# Substitutions in an antibody against a RidA family protein

The starting design is an antibody Fv that sits mainly against loops of its target, a RidA family protein.

Starting design: VH: EVQLVESGGGLVQPGGSLRLSCAASGFTFSSSSMNWVRQAPGKGLEWVGEILLPYFEYTTHYAESVKGRFTISRDDSKNSLYLQMNSLKTEDTAVYYCARLSTVKRISSDIPEEESPWGQGTTVTVSS VL: DIVMTQTPLSLSVTPGQPASISCKSSQSLVSSNGFTYLNWVLQKPGQSPQRLIYEASNRASGVPDRFSGSGSGTDFTLKISRVEAEDVGVYYCMQDYSLYTFGQGTKLEIK

Target: MEKKKISHPDRDSAFETGAYSDAVFVGGMLFVSGQASVDFKQSKFILGSIEEETEQTLQNIKAIVENAGATMDQVVKCTVHLADIADFDRFNTVYGRYFTNIRPARTTVQSVLAEGIKVEIDCIVYKG

Numbering runs sequentially along each chain, without an antibody scheme. In CDR-H2, heavy Y55 and F56 lean on target F45, with heavy F56 also reaching target V38 and S43. CDR-H3 runs alongside target K44 to G48, joined by backbone hydrogen bonds, while the light chain meets the region around target Q42.

All structures and binding effects here are computed rather than measured, and may be mistaken. Each variant is built from and compared with the working design, the best so far.

## Heavy Y55L + heavy F56Y + light Y100H

How does predicted binding shift, if at all, with these substitutions? It shifts sharply downward, so the starting design stays.

Both heavy-chain rings beside target F45 change, as does light Y100, which only grazed target K44. The variant cannot be placed reliably, so no new contacts explain the loss.

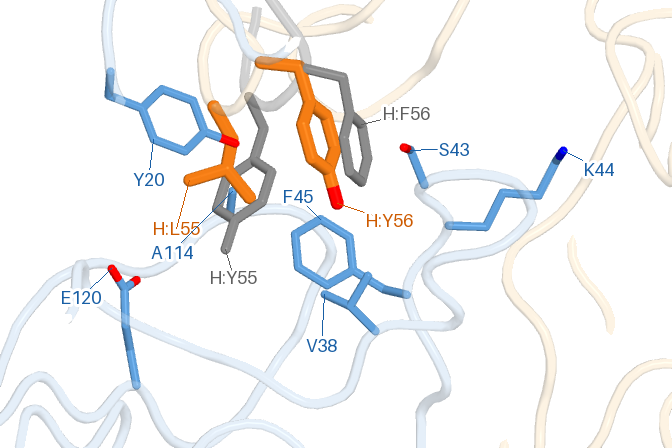
Heavy F56Y + Y55L near target V38, S43 and F45, with old side chains gray, new ones orange and target residues blue. Each close-up shows one of several predicted models, with close polar atoms joined by dashes; a bond that most other predictions lack is treated as absent in the text.

## Heavy K105R + I107F

Is any binding penalty expected from this pair? None; the prediction is a bonus, and this becomes the working design.

Heavy R105 adds contact with target I46, despite lying near the like charge of target K44. Heavy F107 keeps isoleucine's contacts with target I46 and E52 and extends to G48 and Q56. The backbone hydrogen bonds survive. Larger side chains plausibly cover more surface, though neither can be credited alone.

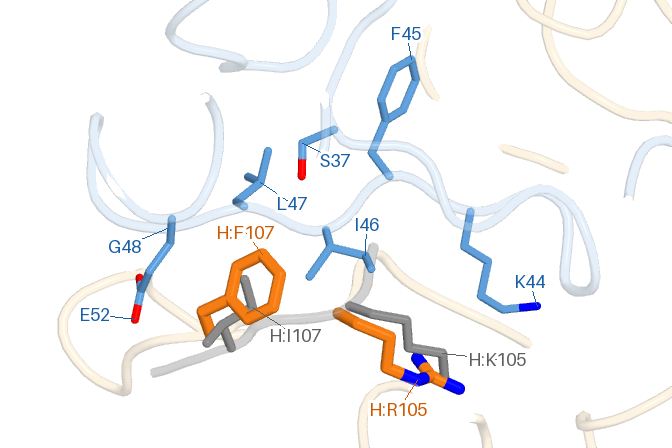
Heavy K105R + I107F along target K44 to G48 and E52.

## Heavy S33D + L53I + I111T

Could these substitutions cost the binder some of its modelled grip? No, it tightens, and all three are carried forward.

Heavy S33 had no steady partner, whereas D33 forms a salt bridge with target K44. Heavy I53 retains contact with target E115 and adds F45, while heavy T111 keeps target L47 but leaves G48. Charge pairing is an attractive explanation, but this variant does not isolate it.

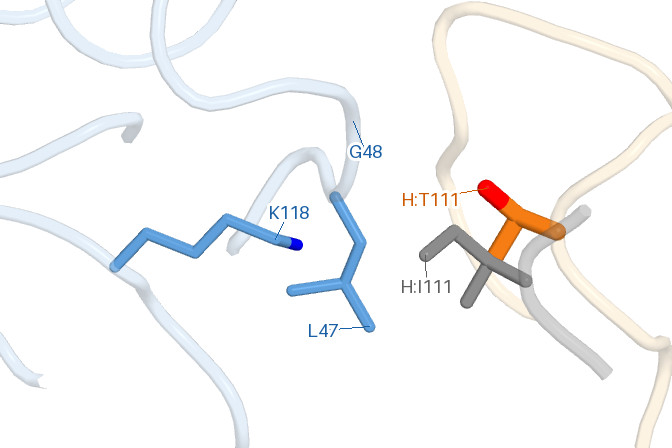
Heavy I111T beside target L47, G48 and K118.

## Heavy F56T

Is heavy F56T predicted to make a better binder than the working design? No, a far poorer one, so it is dropped.

Phenylalanine rests against target V38, S43, K44 and F45. With threonine, no dependable binding arrangement emerges, probably because a small polar group cannot replace the ring's broad nonpolar face.

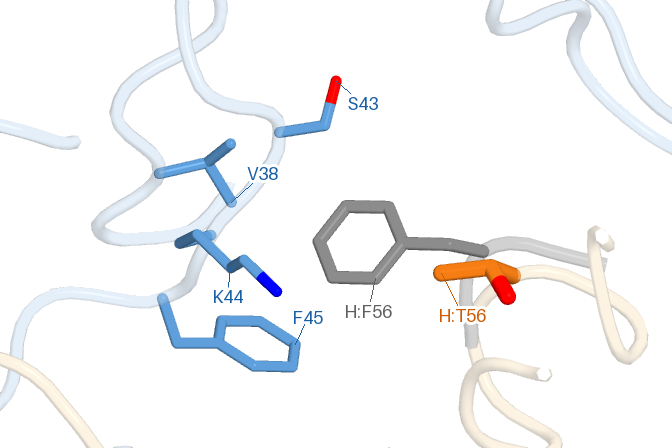
Heavy F56T with target V38, S43, K44 and F45.

## Heavy L52Y + heavy R105K + light Y100H

Does this variant lose or gain predicted affinity? It loses a great deal and is set aside.

Heavy Y52 presses on target S43, which leucine only brushed. However, heavy K105 lacks the hydrogen bond that arginine makes to target Q42 in the working design, and light Y97 loses its own bond there. Light H100 has no steady partner. Weaker anchoring at target Q42 may contribute.

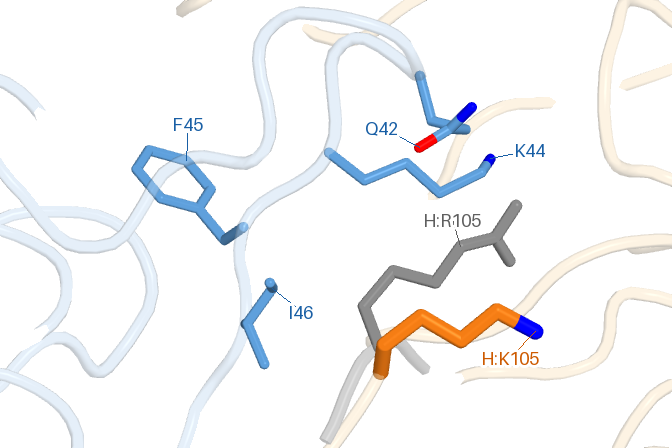
Heavy R105K near target Q42, K44 and I46.

## Heavy F56Y

Is heavy F56Y alone expected to bind more tightly than the working design? No; predicted binding is much weaker, and phenylalanine stays.

Tyrosine hydrogen-bonds to the backbone of target S43 but gives up target V38, K44 and F45. Accommodating the hydroxyl seems to draw the ring out of its seat.

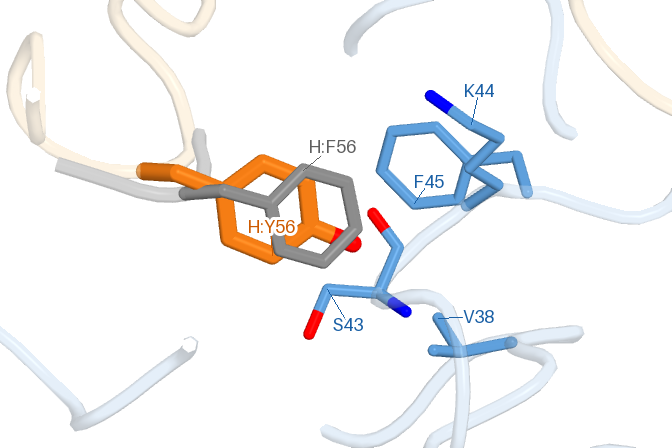
Heavy F56Y beside target V38, S43, K44 and F45.

## Heavy D33Q + I53N + S102Y

Which way, if any, do these substitutions move computed binding? Steeply downward, so none is kept.

Heavy Q33 trades the salt bridge with target K44 for simple contact and a hydrogen bond to the target S43 backbone. Heavy N53 lets go of target F45 and E115, and heavy Y102 leans on target K44, which serine only skimmed. The new contacts apparently cannot repay the lost charge pairing and packing.

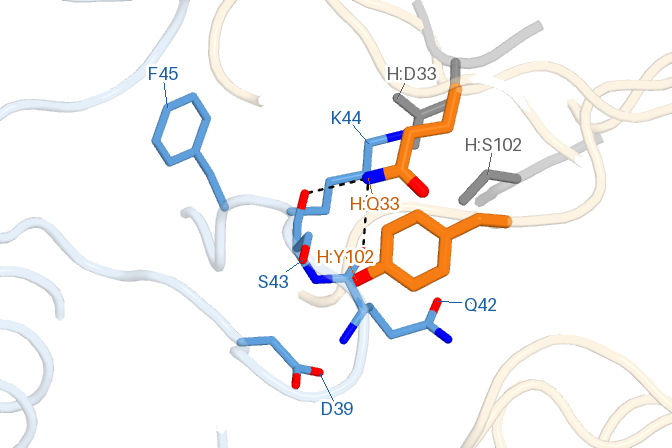
Heavy D33Q + S102Y around target S43 and K44.

## Heavy Y55L + F56I + E57I

Is there a predicted binding penalty here? Yes, a large one, and the working design stands.

The original rings cover target V38 and F45, and heavy E57 lies against target T17, G18 and Y20. The aliphatic replacements yield no trustworthy placement, suggesting that hydrophobicity alone is insufficient.

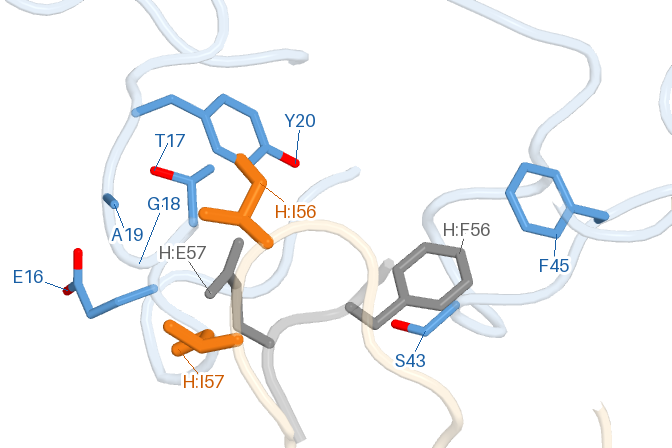
Heavy F56I + E57I, laid onto the earlier design's pose, near target T17, Y20 and F45.

## Heavy E114P

Could heavy E114P loosen the predicted grip? No, it tightens, and proline joins the working design.

Neither residue steadily touches the target. Elsewhere, heavy T28 gains contact and a hydrogen bond with target E115, which heavy I53 leaves. Direct contacts do not explain the gain; proline may stiffen CDR-H3, or removing a negative charge may ease the approach to target E115.

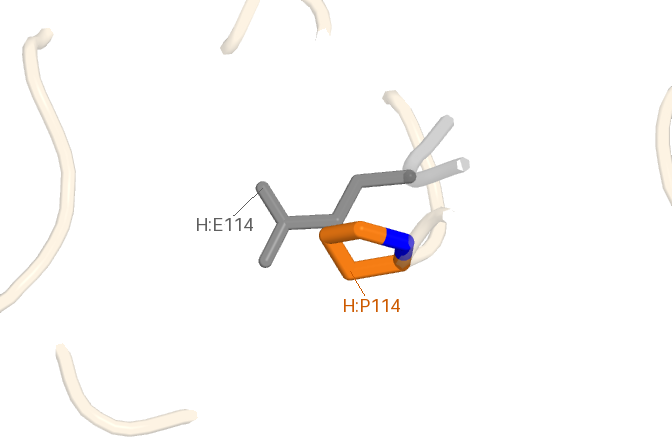
Heavy E114P, with no target residue close enough to draw.

## Heavy P54L

Does heavy P54L make a better binder in the predictions? No, it is on par with the working design and is not adopted.

Neither side chain engages the target, and heavy H61 loses contact with target F15 at little apparent cost.

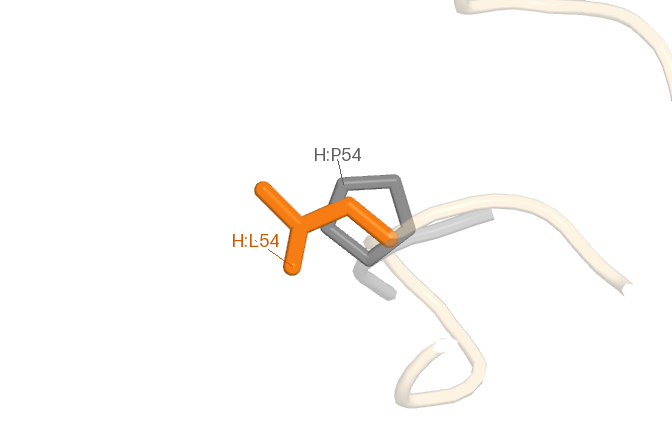
Heavy P54L, with no target residue within drawing range.

## Heavy S31Y + S102G + S116D

Is affinity expected to rise or fall with this combination? It is predicted to fall, so the variant is discarded.

Heavy Y31 touches target E115 as serine did, and heavy position 116 remains unengaged. Heavy G102 lacks serine's hydrogen bond to target K44, and heavy T28 releases target E115. Either loss could matter.

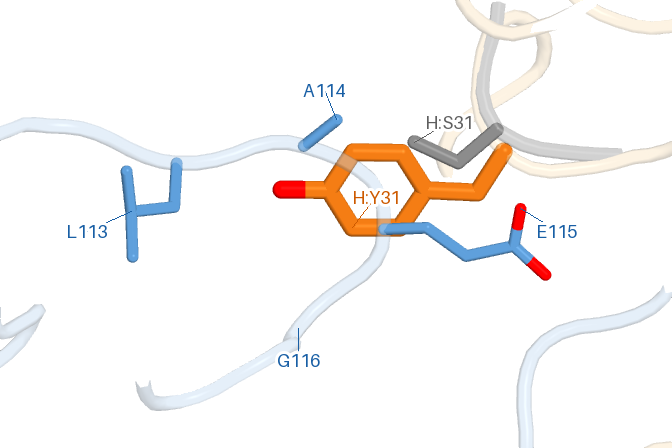
Heavy S31Y near target L113 to G116.

## Heavy S31Y

Does heavy S31Y by itself tighten modelled binding? No, it is essentially unchanged, and serine stays.

Tyrosine again meets target E115 while heavy T28 lets go, so that hydrogen bond looks dispensable. The previous loss therefore probably involves heavy S102G or S116D, with the missing bond to target K44 the visible candidate.

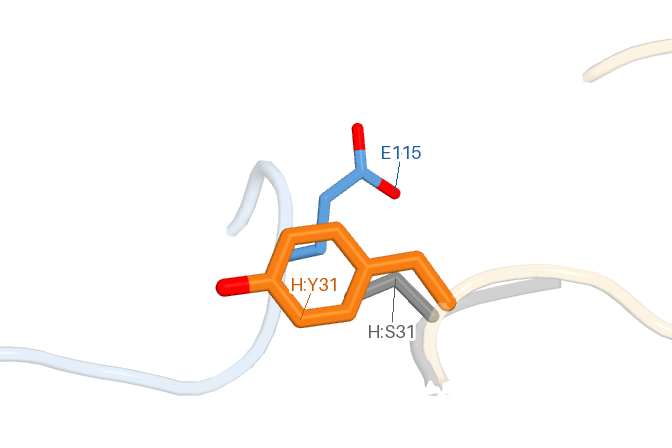
Heavy S31Y beside target E115.

## Heavy E57N + R106D

How does predicted binding respond to this pair? It drops a long way, and neither substitution is retained.

The shorter heavy N57 keeps target T17 and G18 but loses Y20. Heavy D106 settles against target L47, which arginine only grazed. Lost reach or the charge reversal could be responsible.

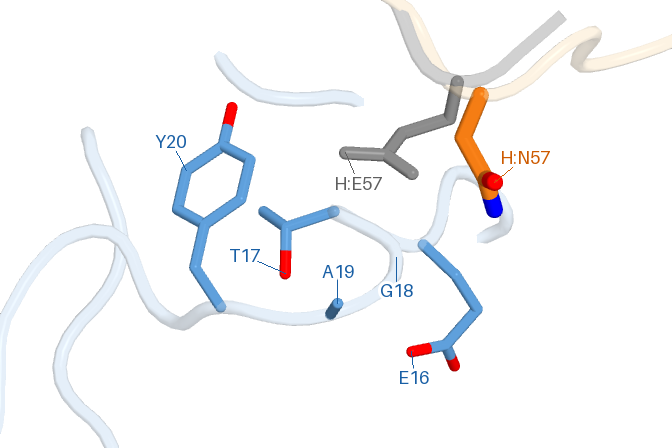
Heavy E57N along target E16 to Y20.

## Light N33W

Any computed binding penalty from light N33W? Yes, a severe one, so asparagine remains.

Asparagine hardly reaches target I46, whereas tryptophan lies against target I46 and Q56. The binder shifts, and heavy R105 loses its hydrogen bond to target Q42. The bulky ring may fit only by displacing other parts of the interface.

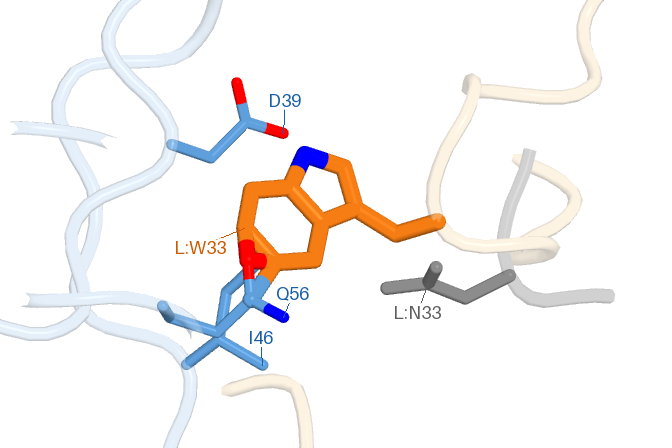
Light N33W near target D39, I46 and Q56.

## Heavy F107T

Might heavy F107T cost some predicted grip? Yes, it loosens greatly, and the variant is rejected.

Phenylalanine spans target I46, L47, E52 and Q56, and its backbone bonds to that of target L47. Threonine keeps none of this, the binder moves, and the salt bridge from heavy D33 to target K44 breaks. The ring appears to anchor CDR-H3.

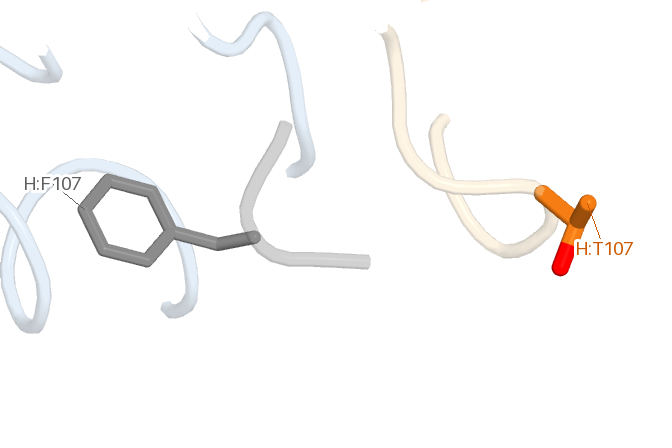
Heavy F107T, with the old binder laid onto the new pose and no target residue close enough to draw.

## Heavy R106W

Is heavy R106W expected to outperform the working design? No, it is predicted to be a much poorer binder, so arginine stays.

Tryptophan replaces glancing contact with target I46 and L47 with closer packing against L47. Heavy T28 leaves target E115, but that was tolerated earlier, so the contacts do not explain this result.

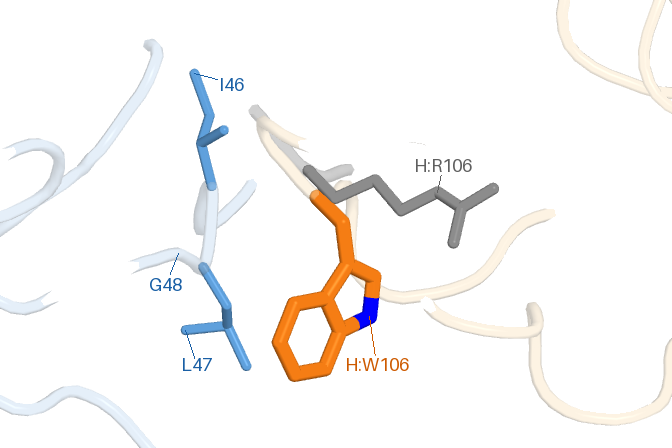
Heavy R106W beside target I46, L47 and G48.

## Heavy S31Y + L52R + S102K

Does this variant gain or lose computed affinity? It loses substantially and is not kept.

Heavy Y31 still meets target E115, and heavy R52 exchanges target F15 for a hydrogen bond to the target S43 backbone. Heavy K102 touches target K44 without serine's hydrogen bond, and heavy D33 loses its salt bridge. Added positive charge near target K44 plausibly outweighs the new salt bridges from heavy R100 and R105 to target E115 and D39.

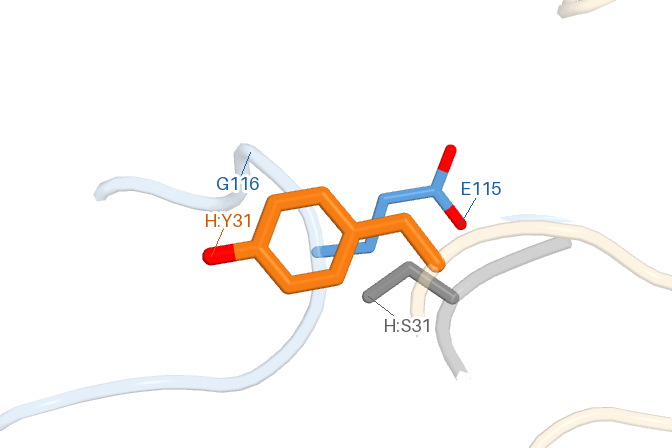
Heavy S31Y near target E115 and G116.

## What this target wants

The best design carries heavy S33D + L53I + K105R + I107F + I111T + E114P. It is predicted to bind far better than the start, with a confidently modelled interface.

Final design: VH: EVQLVESGGGLVQPGGSLRLSCAASGFTFSSSDMNWVRQAPGKGLEWVGEILIPYFEYTTHYAESVKGRFTISRDDSKNSLYLQMNSLKTEDTAVYYCARLSTVRRFSSDTPEPESPWGQGTTVTVSS VL: DIVMTQTPLSLSVTPGQPASISCKSSQSLVSSNGFTYLNWVLQKPGQSPQRLIYEASNRASGVPDRFSGSGSGTDFTLKISRVEAEDVGVYYCMQDYSLYTFGQGTKLEIK

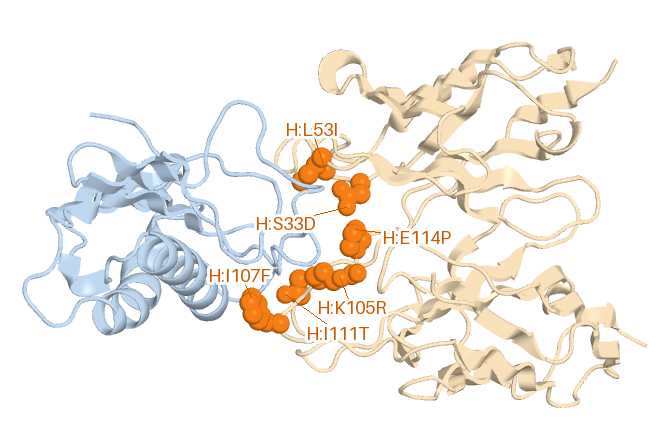
The final complex, with the target pale blue, the binder pale orange and side chains that differ from the start as orange spheres.

The predictions favor phenylalanines flanking the target loop from Q42 to G48: heavy F56 against target V38 and F45, and heavy F107 across target I46, L47, E52 and Q56. Threonine fails at both sites, and even tyrosine fails at heavy 56.

They also favor acidic and small polar partners for target K44, supplied by heavy D33 and S102, along with nonpolar heavy I53 at target F45 and heavy R105 reaching target Q42. These preferences are less certain because they come from combined substitutions. Every improved design keeps CDR-H3's backbone bonds to target L47, and proline at heavy 114 helps without direct contact.

The predictions argue against crowding more positive charge around target K44, placing tryptophan at heavy 106 or light 33, and trading established packing for an extra hydrogen bond.